Student: A lone cysteine sits in a helix at the site on our target, a CdiI immunity protein domain-containing protein from Clostridia.

The target reads: MDNKHLIKGYDIFVNGEWDLSPFEHLYELACRDVIQEHINDFNETEKEEIKKLDRILIERAPLFYKALKGFLEAEQKNKPKSHWWWYLNEVVEGKLNPQVN

The starting nanobody reads: EVQLVESGGGVVQPGGSLRLSCAASGSTDSILFMYWYRQAAGIERELIATIISDDYTMYVDSVKGRFTISRDNSENTMYLQMNSLRAEDTGLYYCAAKTPSGGRLVKYWGQGTLVTVSS

Structure prediction before any mutation:
């Protein structure tokens, strides 16, 4: 999967309408994990788009936390806190300050 | 549009192995995500495995360590290698793919391939 497809997948998760059960949308968030694992393969324009999407996700975190609450909590046992997008409950509560450059 | 065709299902004894295939055709360059689901009789269809890249796969706990999802992009084919099969793995196995359409993802399904684990 190329960089443009990964960014598009994340964009759709962040900005898209929910047309399936919340459970199935959880795996769309995994695009952000893949982006992070390959962050050095993205050019500066792509990194800026990722930062823009990150800011939107943070702004919309209460909506996503409410919709995905139990599913996000289930995944947290397998995810580091540096992957803050799995910890939207803590972002909403102000306990975690995601780094968006 | 994308069409998906599963194959490789069959009857196998407990402890046995099967390899399922999902061949994609049509607008395959637009596929962002591919998945394996299964459905036992009287139960809702459940997601069991997904592949985002060759290095990024996710599995539900009940199949982790026994099933391996993989993908051959040159043939537009996804695989599910199923080892150490159990009676509770019996069911209809579906592949699915998601593609972008406007501001949302559209999901396409295959027809399913039957796996029966029986002594």
């Amino acid at each position: 999967m190329d960089n443009k497809h990964l960014i598009k997948g994340y964009d759709i998760f962040v900005n898209g309408e929910w047309d399936l059960s919340p459970f199935e949308h959880l795996y769309e968030l995994a695009c952000r994990d893949v982006i992070q694992e390959h962050i050095n393969d993205f050019n500066e324009t792509e990194k800026e788009e990722i930062k823009k999407l990150d800011r939107i996700l943070i702004e919309r975190a209460p909506l996503f936390y409410k919709a995905l609450k139990g599913f996000l909590e289930a995944e947290q046992k397998n995810k580091p806190k540096s992957h803050w997008w799995w910890y939207l409950n803590e972002v909403v509560e102000g306990k975690l300050n995601p780094q968006v450059n | 549009e994308v069409q998906l065709v599963e194959s490789g299902g069959g009857v196998v004894q407990p402890g046995g192995s099967l390899r399922l295939s999902c061949a994609a055709s049509g607008s395959t360059d637009s596929i962002l995500f591919m998945y394996w689901y299964r459905q036992a009789a009287g139960i809702e269809r459940e997601l069991i495995a997904t592949i985002i890249s060759d290095d990024y796969t996710m599995y539900v706990d009940s199949v982790k360590g026994r099933f391996t999802i993989s993908r051959d992009n040159s043939e537009n084919t996804m695989y599910l290698q199923m080892n150490s099969l159990r009676a509770e793995d019996t069911g209809l196995y579906y592949c699915a793919a998601k593609t972008p359409s406007g501001g949302r993802l559209v999901k396409y399904w295959g027809q399913g391939t039957l796996v029966t684990v029986s002594s």

Tutor: Structures and outcomes here are computed rather than measured, so every binding effect is a prediction. Numbering is sequential along each chain, and all edits are in the binder.

Student: Would Y56F+R104S be a step backward?

Tutor: Yes, predicted binding worsens. CDR2 loses a hydroxyl and CDR3 a positive charge, but neither this candidate nor the start has a reliable pose to explain why.

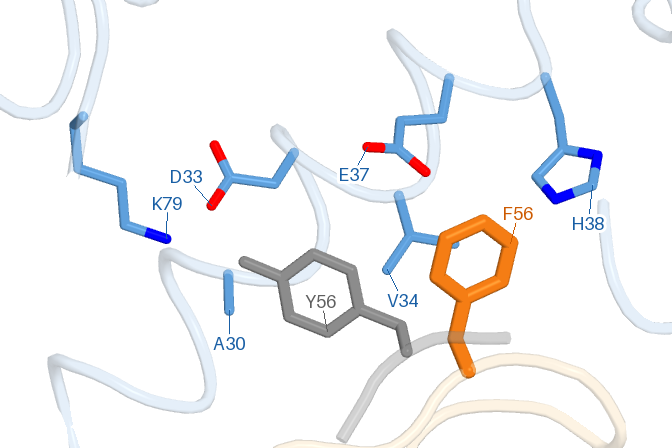
Y56F near target D33 and K79, with the old side chain gray, the new one orange and target residues blue. Only one of the repeated predictions is pictured each time, with dashes for its possible hydrogen bonds; the text counts only contacts that most of the models share.

Student: Up, down or flat: how does F33V+L105F affect binding?

Tutor: Down, in the prediction. CDR1 gives up an aromatic ring and CDR3 gains one, with the binder's placement still uncertain.

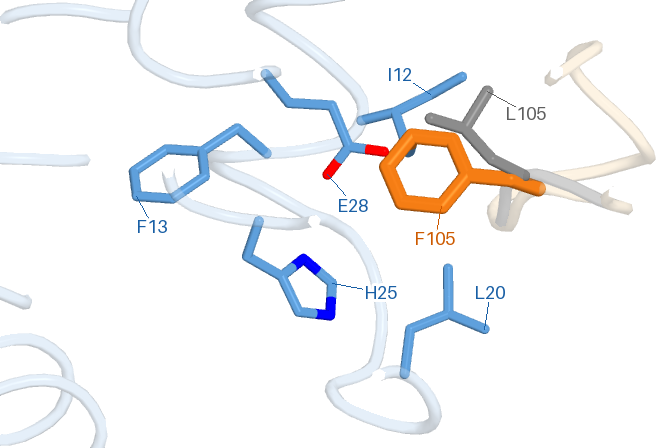
L105F near target I12, F13 and E28.

Student: Does S53D+K107S bind better or worse than the start?

Tutor: Neither; modelled binding looks about equal. Both edits make the binder more negative, but there are no dependable contacts to interpret. We keep the start.

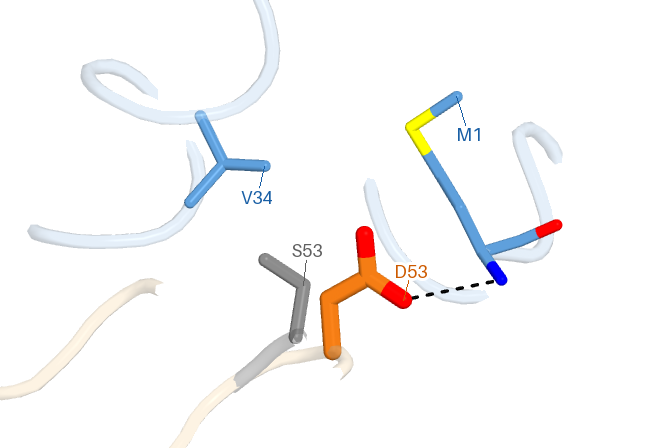
S53D near target M1 and V34.

Student: Will G103T+L105W engage the target more strongly?

Tutor: Yes, far more strongly by prediction, and a defined pose emerges. In CDR3, T103 makes a backbone-to-backbone hydrogen bond with target loop residue E17. W105 lies against the target's helical G9, I12 and E28, and hydrogen-bonds to E28.

Glycine plausibly leaves room for the broad indole, whose NH suits a carboxylate, though neither edit earns the credit alone. This becomes the best design so far.

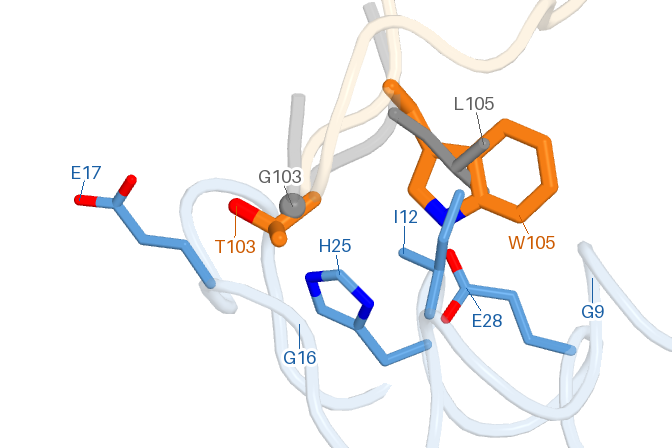
G103T+L105W near target G9, I12, E17 and E28.

Student: Is adding Y56K+P100W likely to be harmful?

Tutor: Yes, predicted binding falls sharply and the pose becomes uncertain. Binder Y56 lay across target A30, D33, V34 and E37, hydrogen-bonding to D33 and K79, while binder P100 touched target K8. Lysine may be a poor substitute for that ring, or tryptophan may disturb a loop shaped by proline.

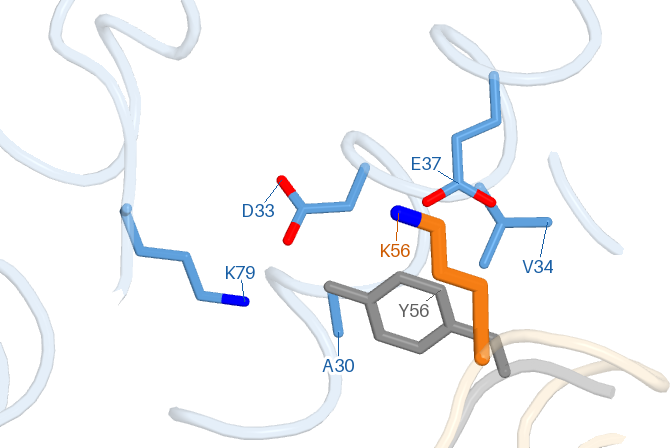
Y56K laid onto the earlier design's pose, near target D33, V34, E37 and K79.

Student: Does T50M+R104Y undermine the best design so far?

Tutor: Yes, severely in the prediction, leaving no clear pose. Binder T50 rested on target Y27, and binder R104 touched target E17 and formed a salt bridge with D19. Methionine may crowd the first spot, and tyrosine cannot supply the charge at the second.

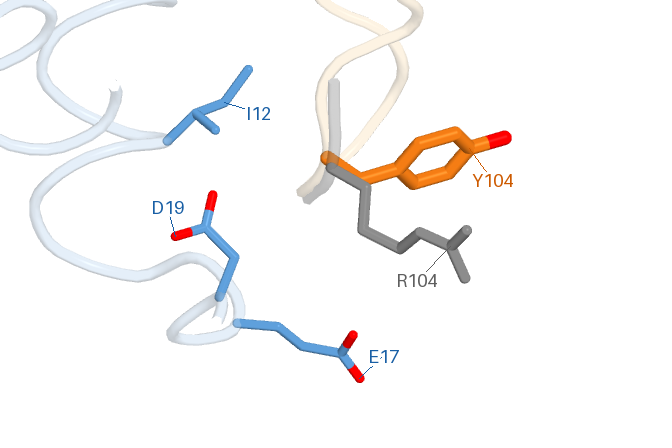
R104Y near target I12, E17 and D19.

Student: Would F33A+K98L set the binder back?

Tutor: Yes, computed binding is far worse, with no settled placement. Binder F33 packed against target E28 and C31, and binder K98 paired with that glutamate's charge. Losing packing and a salt bridge around the same acid may explain it.

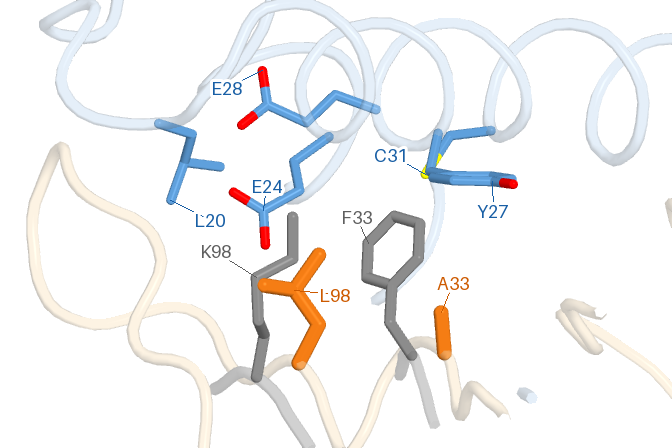
F33A+K98L near target E24, E28 and C31.

Student: Up, down or flat for K98D+P100W?

Tutor: Far down, by prediction, and the pose is unreliable. Aspartate puts a negative charge where lysine paired with target E28, so repulsion is plausible. The proline against target K8 goes too, so the blame can't be divided.

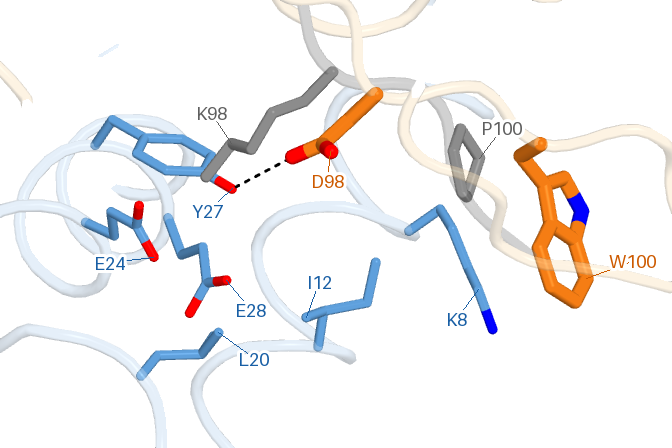
K98D+P100W near target K8, E24 and E28.

Student: Is S30M+G102Y better or worse than the best design so far?

Tutor: Neither; expected binding is similar. Binder M30 packs against target H5, which serine only grazed, but binder L32 loses contact with target L6. Binder position 102 still bonds to target K8 through its backbone, which may explain why tyrosine is tolerated. Neither edit is kept.

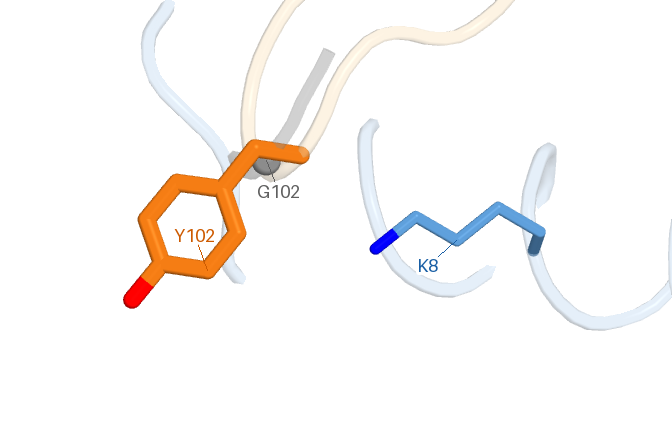
G102Y beside target K8.

Student: Will I52A+W105Y strengthen the hold?

Tutor: No, the modelled hold is much weaker and the placement doubtful. Binder I52 covered target A30 and V34, which alanine may struggle to reach. Tyrosine can donate a hydrogen bond, but may not span target G9, I12 and E28 as tryptophan did.

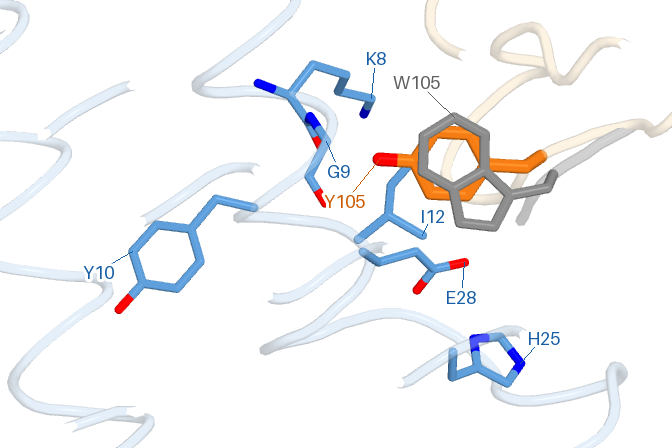
W105Y laid onto the earlier design's pose, near target G9, I12 and E28.

Student: Is F33I+G102A likely to hurt binding?

Tutor: No, it is predicted to help. Binder I33 keeps contact with target E28 but gives up C31, which binder W105 now reaches. Binder Y35 gains packing on target Y27, and A102 retains the backbone bond to target K8. Perhaps the smaller residue at 33 lets its neighbours settle in.

The binder also loses Y37's hydrogen bond to target E24, Y56's contact with target A30 and R104's with target E17. Still, both edits carry forward.

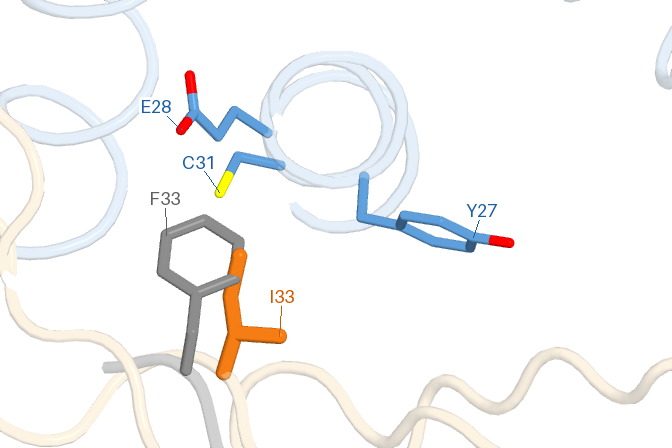
F33I near target Y27, E28 and C31.

Student: Does S53A+S101E undermine that design?

Tutor: No, it builds on it, with better predicted binding. Binder S53 only brushed target M1 and V34, whereas alanine packs against M1, a reasonable partner for a methyl group. Binder Y37 regains its bond to target E24. E101, like the serine before it, hardly meets target I12, so contacts don't explain its part. Both edits stay.

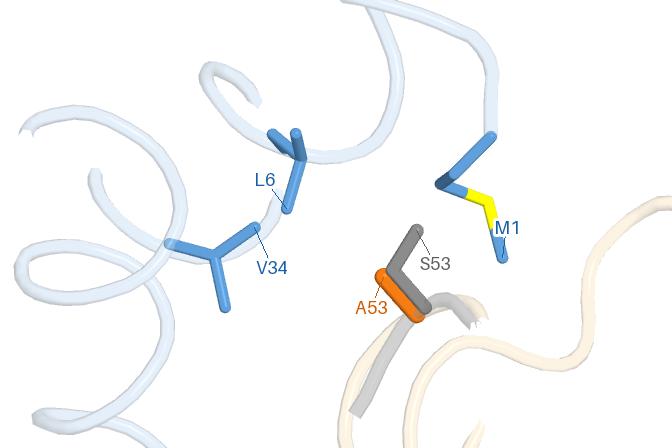
S53A near target M1, L6 and V34.

Student: Would D54T+R104K be a step backward?

Tutor: No, the prediction is more like standing still. Threonine loses aspartate's hydrogen bond to the target's M1 backbone, while lysine preserves the salt bridge with target D19. That suggests the bond is dispensable and either positive side chain serves. This candidate is set aside.

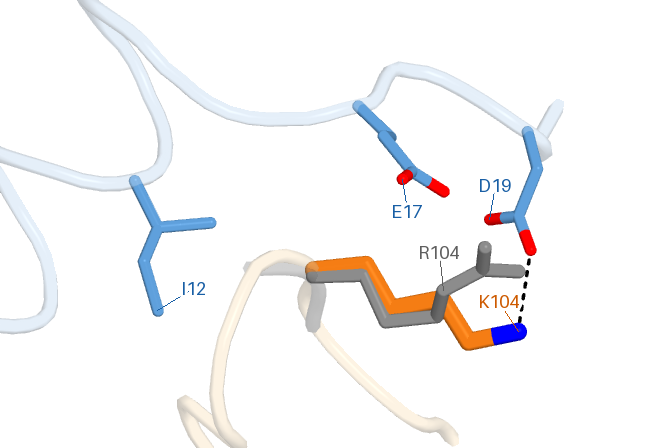
R104K near target I12, E17 and D19.

Student: Which way does M58W+K98N move binding?

Tutor: Steeply down in the model, without a trustworthy pose. Binder M58 touched target Y27 and E75, where tryptophan may be too bulky. Binder K98 bonded to the target's E24 backbone and paired with E28; short, neutral asparagine probably cannot replace it.

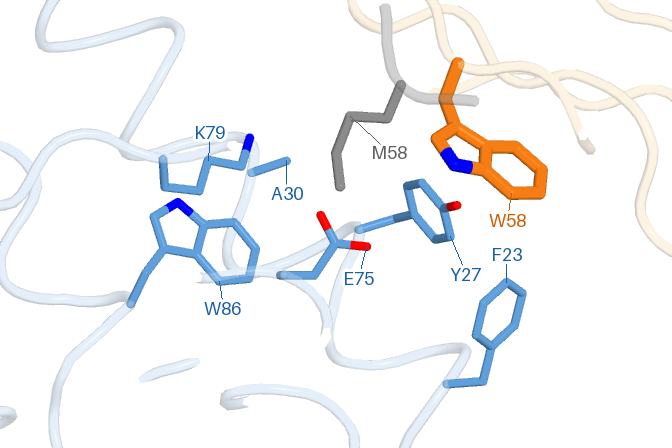
M58W near target F23, Y27, E75 and W86.

Student: Does L32G+I33V leave binding better or worse?

Tutor: Far worse, as computed, and the pose is unresolved. Binder L32 nestled against target M1, L6 and C31, and I33 against target E28. Trimming both CDR1 side chains probably leaves that surface poorly filled, and glycine may loosen the loop.

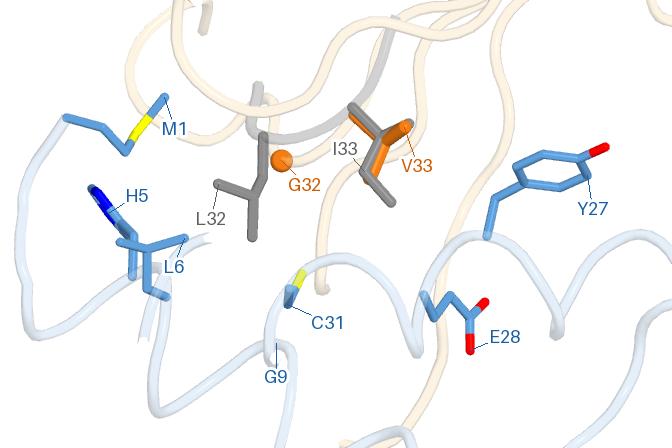
L32G+I33V laid onto the earlier design's pose, near target M1, L6, E28 and C31.

Student: Will T103G+W105L engage the target more strongly?

Tutor: No, predicted binding is much weaker, and the defined pose disappears. Binder T103 bonded to the target's E17 backbone. Binder W105 covered target G9, I12, E28 and C31, hydrogen-bonding to E28 and the G9 backbone. This candidate restores the starting residues, so the other retained edits apparently cannot compensate for the pair.

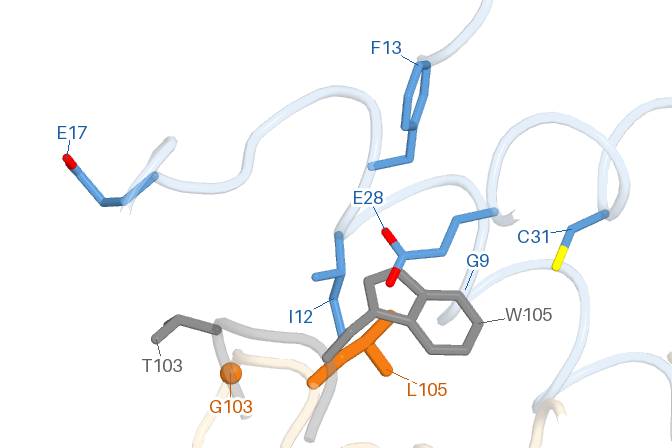
T103G+W105L near target G9, I12, E17 and E28.

Student: Is L32N+P100E likely to be harmful?

Tutor: Yes, the expected loss is large, with no convincing placement. Polar asparagine replaces leucine against the target's nonpolar M1, L6 and C31, probably a poor match. Glutamate might pair with target K8, but it lacks the proline ring that rested there.

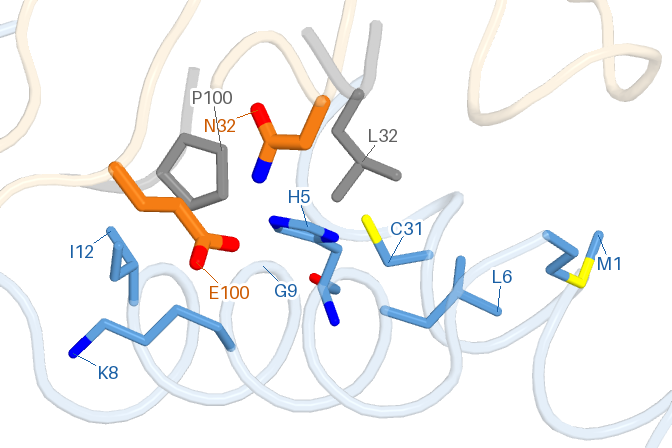
L32N+P100E near target M1, L6, K8 and C31.

Student: Which design ranks highest overall?

Tutor: The one carrying F33I+S53A+S101E+G102A+G103T+L105W, which has a confidently modelled interface and far better predicted binding than the start.

Its sequence is: EVQLVESGGGVVQPGGSLRLSCAASGSTDSILIMYWYRQAAGIERELIATIIADDYTMYVDSVKGRFTISRDNSENTMYLQMNSLRAEDTGLYYCAAKTPEATRWVKYWGQGTLVTVSS

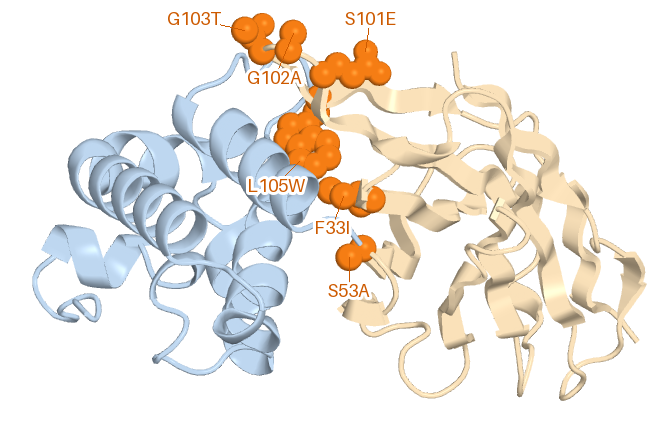
The whole final complex, target pale blue and binder pale orange, with side chains that differ from the start as orange spheres.

Student: What does this target want from a binder?

Tutor: The edits came in pairs, so single-position preferences are inferences. In CDR3, the predictions favor W105 over target G9, I12 and E28, together with T103 beside target E17. They favor positive side chains facing acids: binder K98 at target E28, and arginine or lysine at 104 for target D19.

They also favor fitted nonpolar packing: binder L32 and A53 at target M1, I33 at target E28, I52 and Y56 at target V34, T50 and M58 at target Y27, and P100 at target K8. Binder positions 30, 54 and 102 look more forgiving.

They disfavor candidates that strip the large side chains from binder positions 32, 52 or 105, remove the positive charge at 98 or 104, replace Y56 or P100, or add bulk facing target Y27.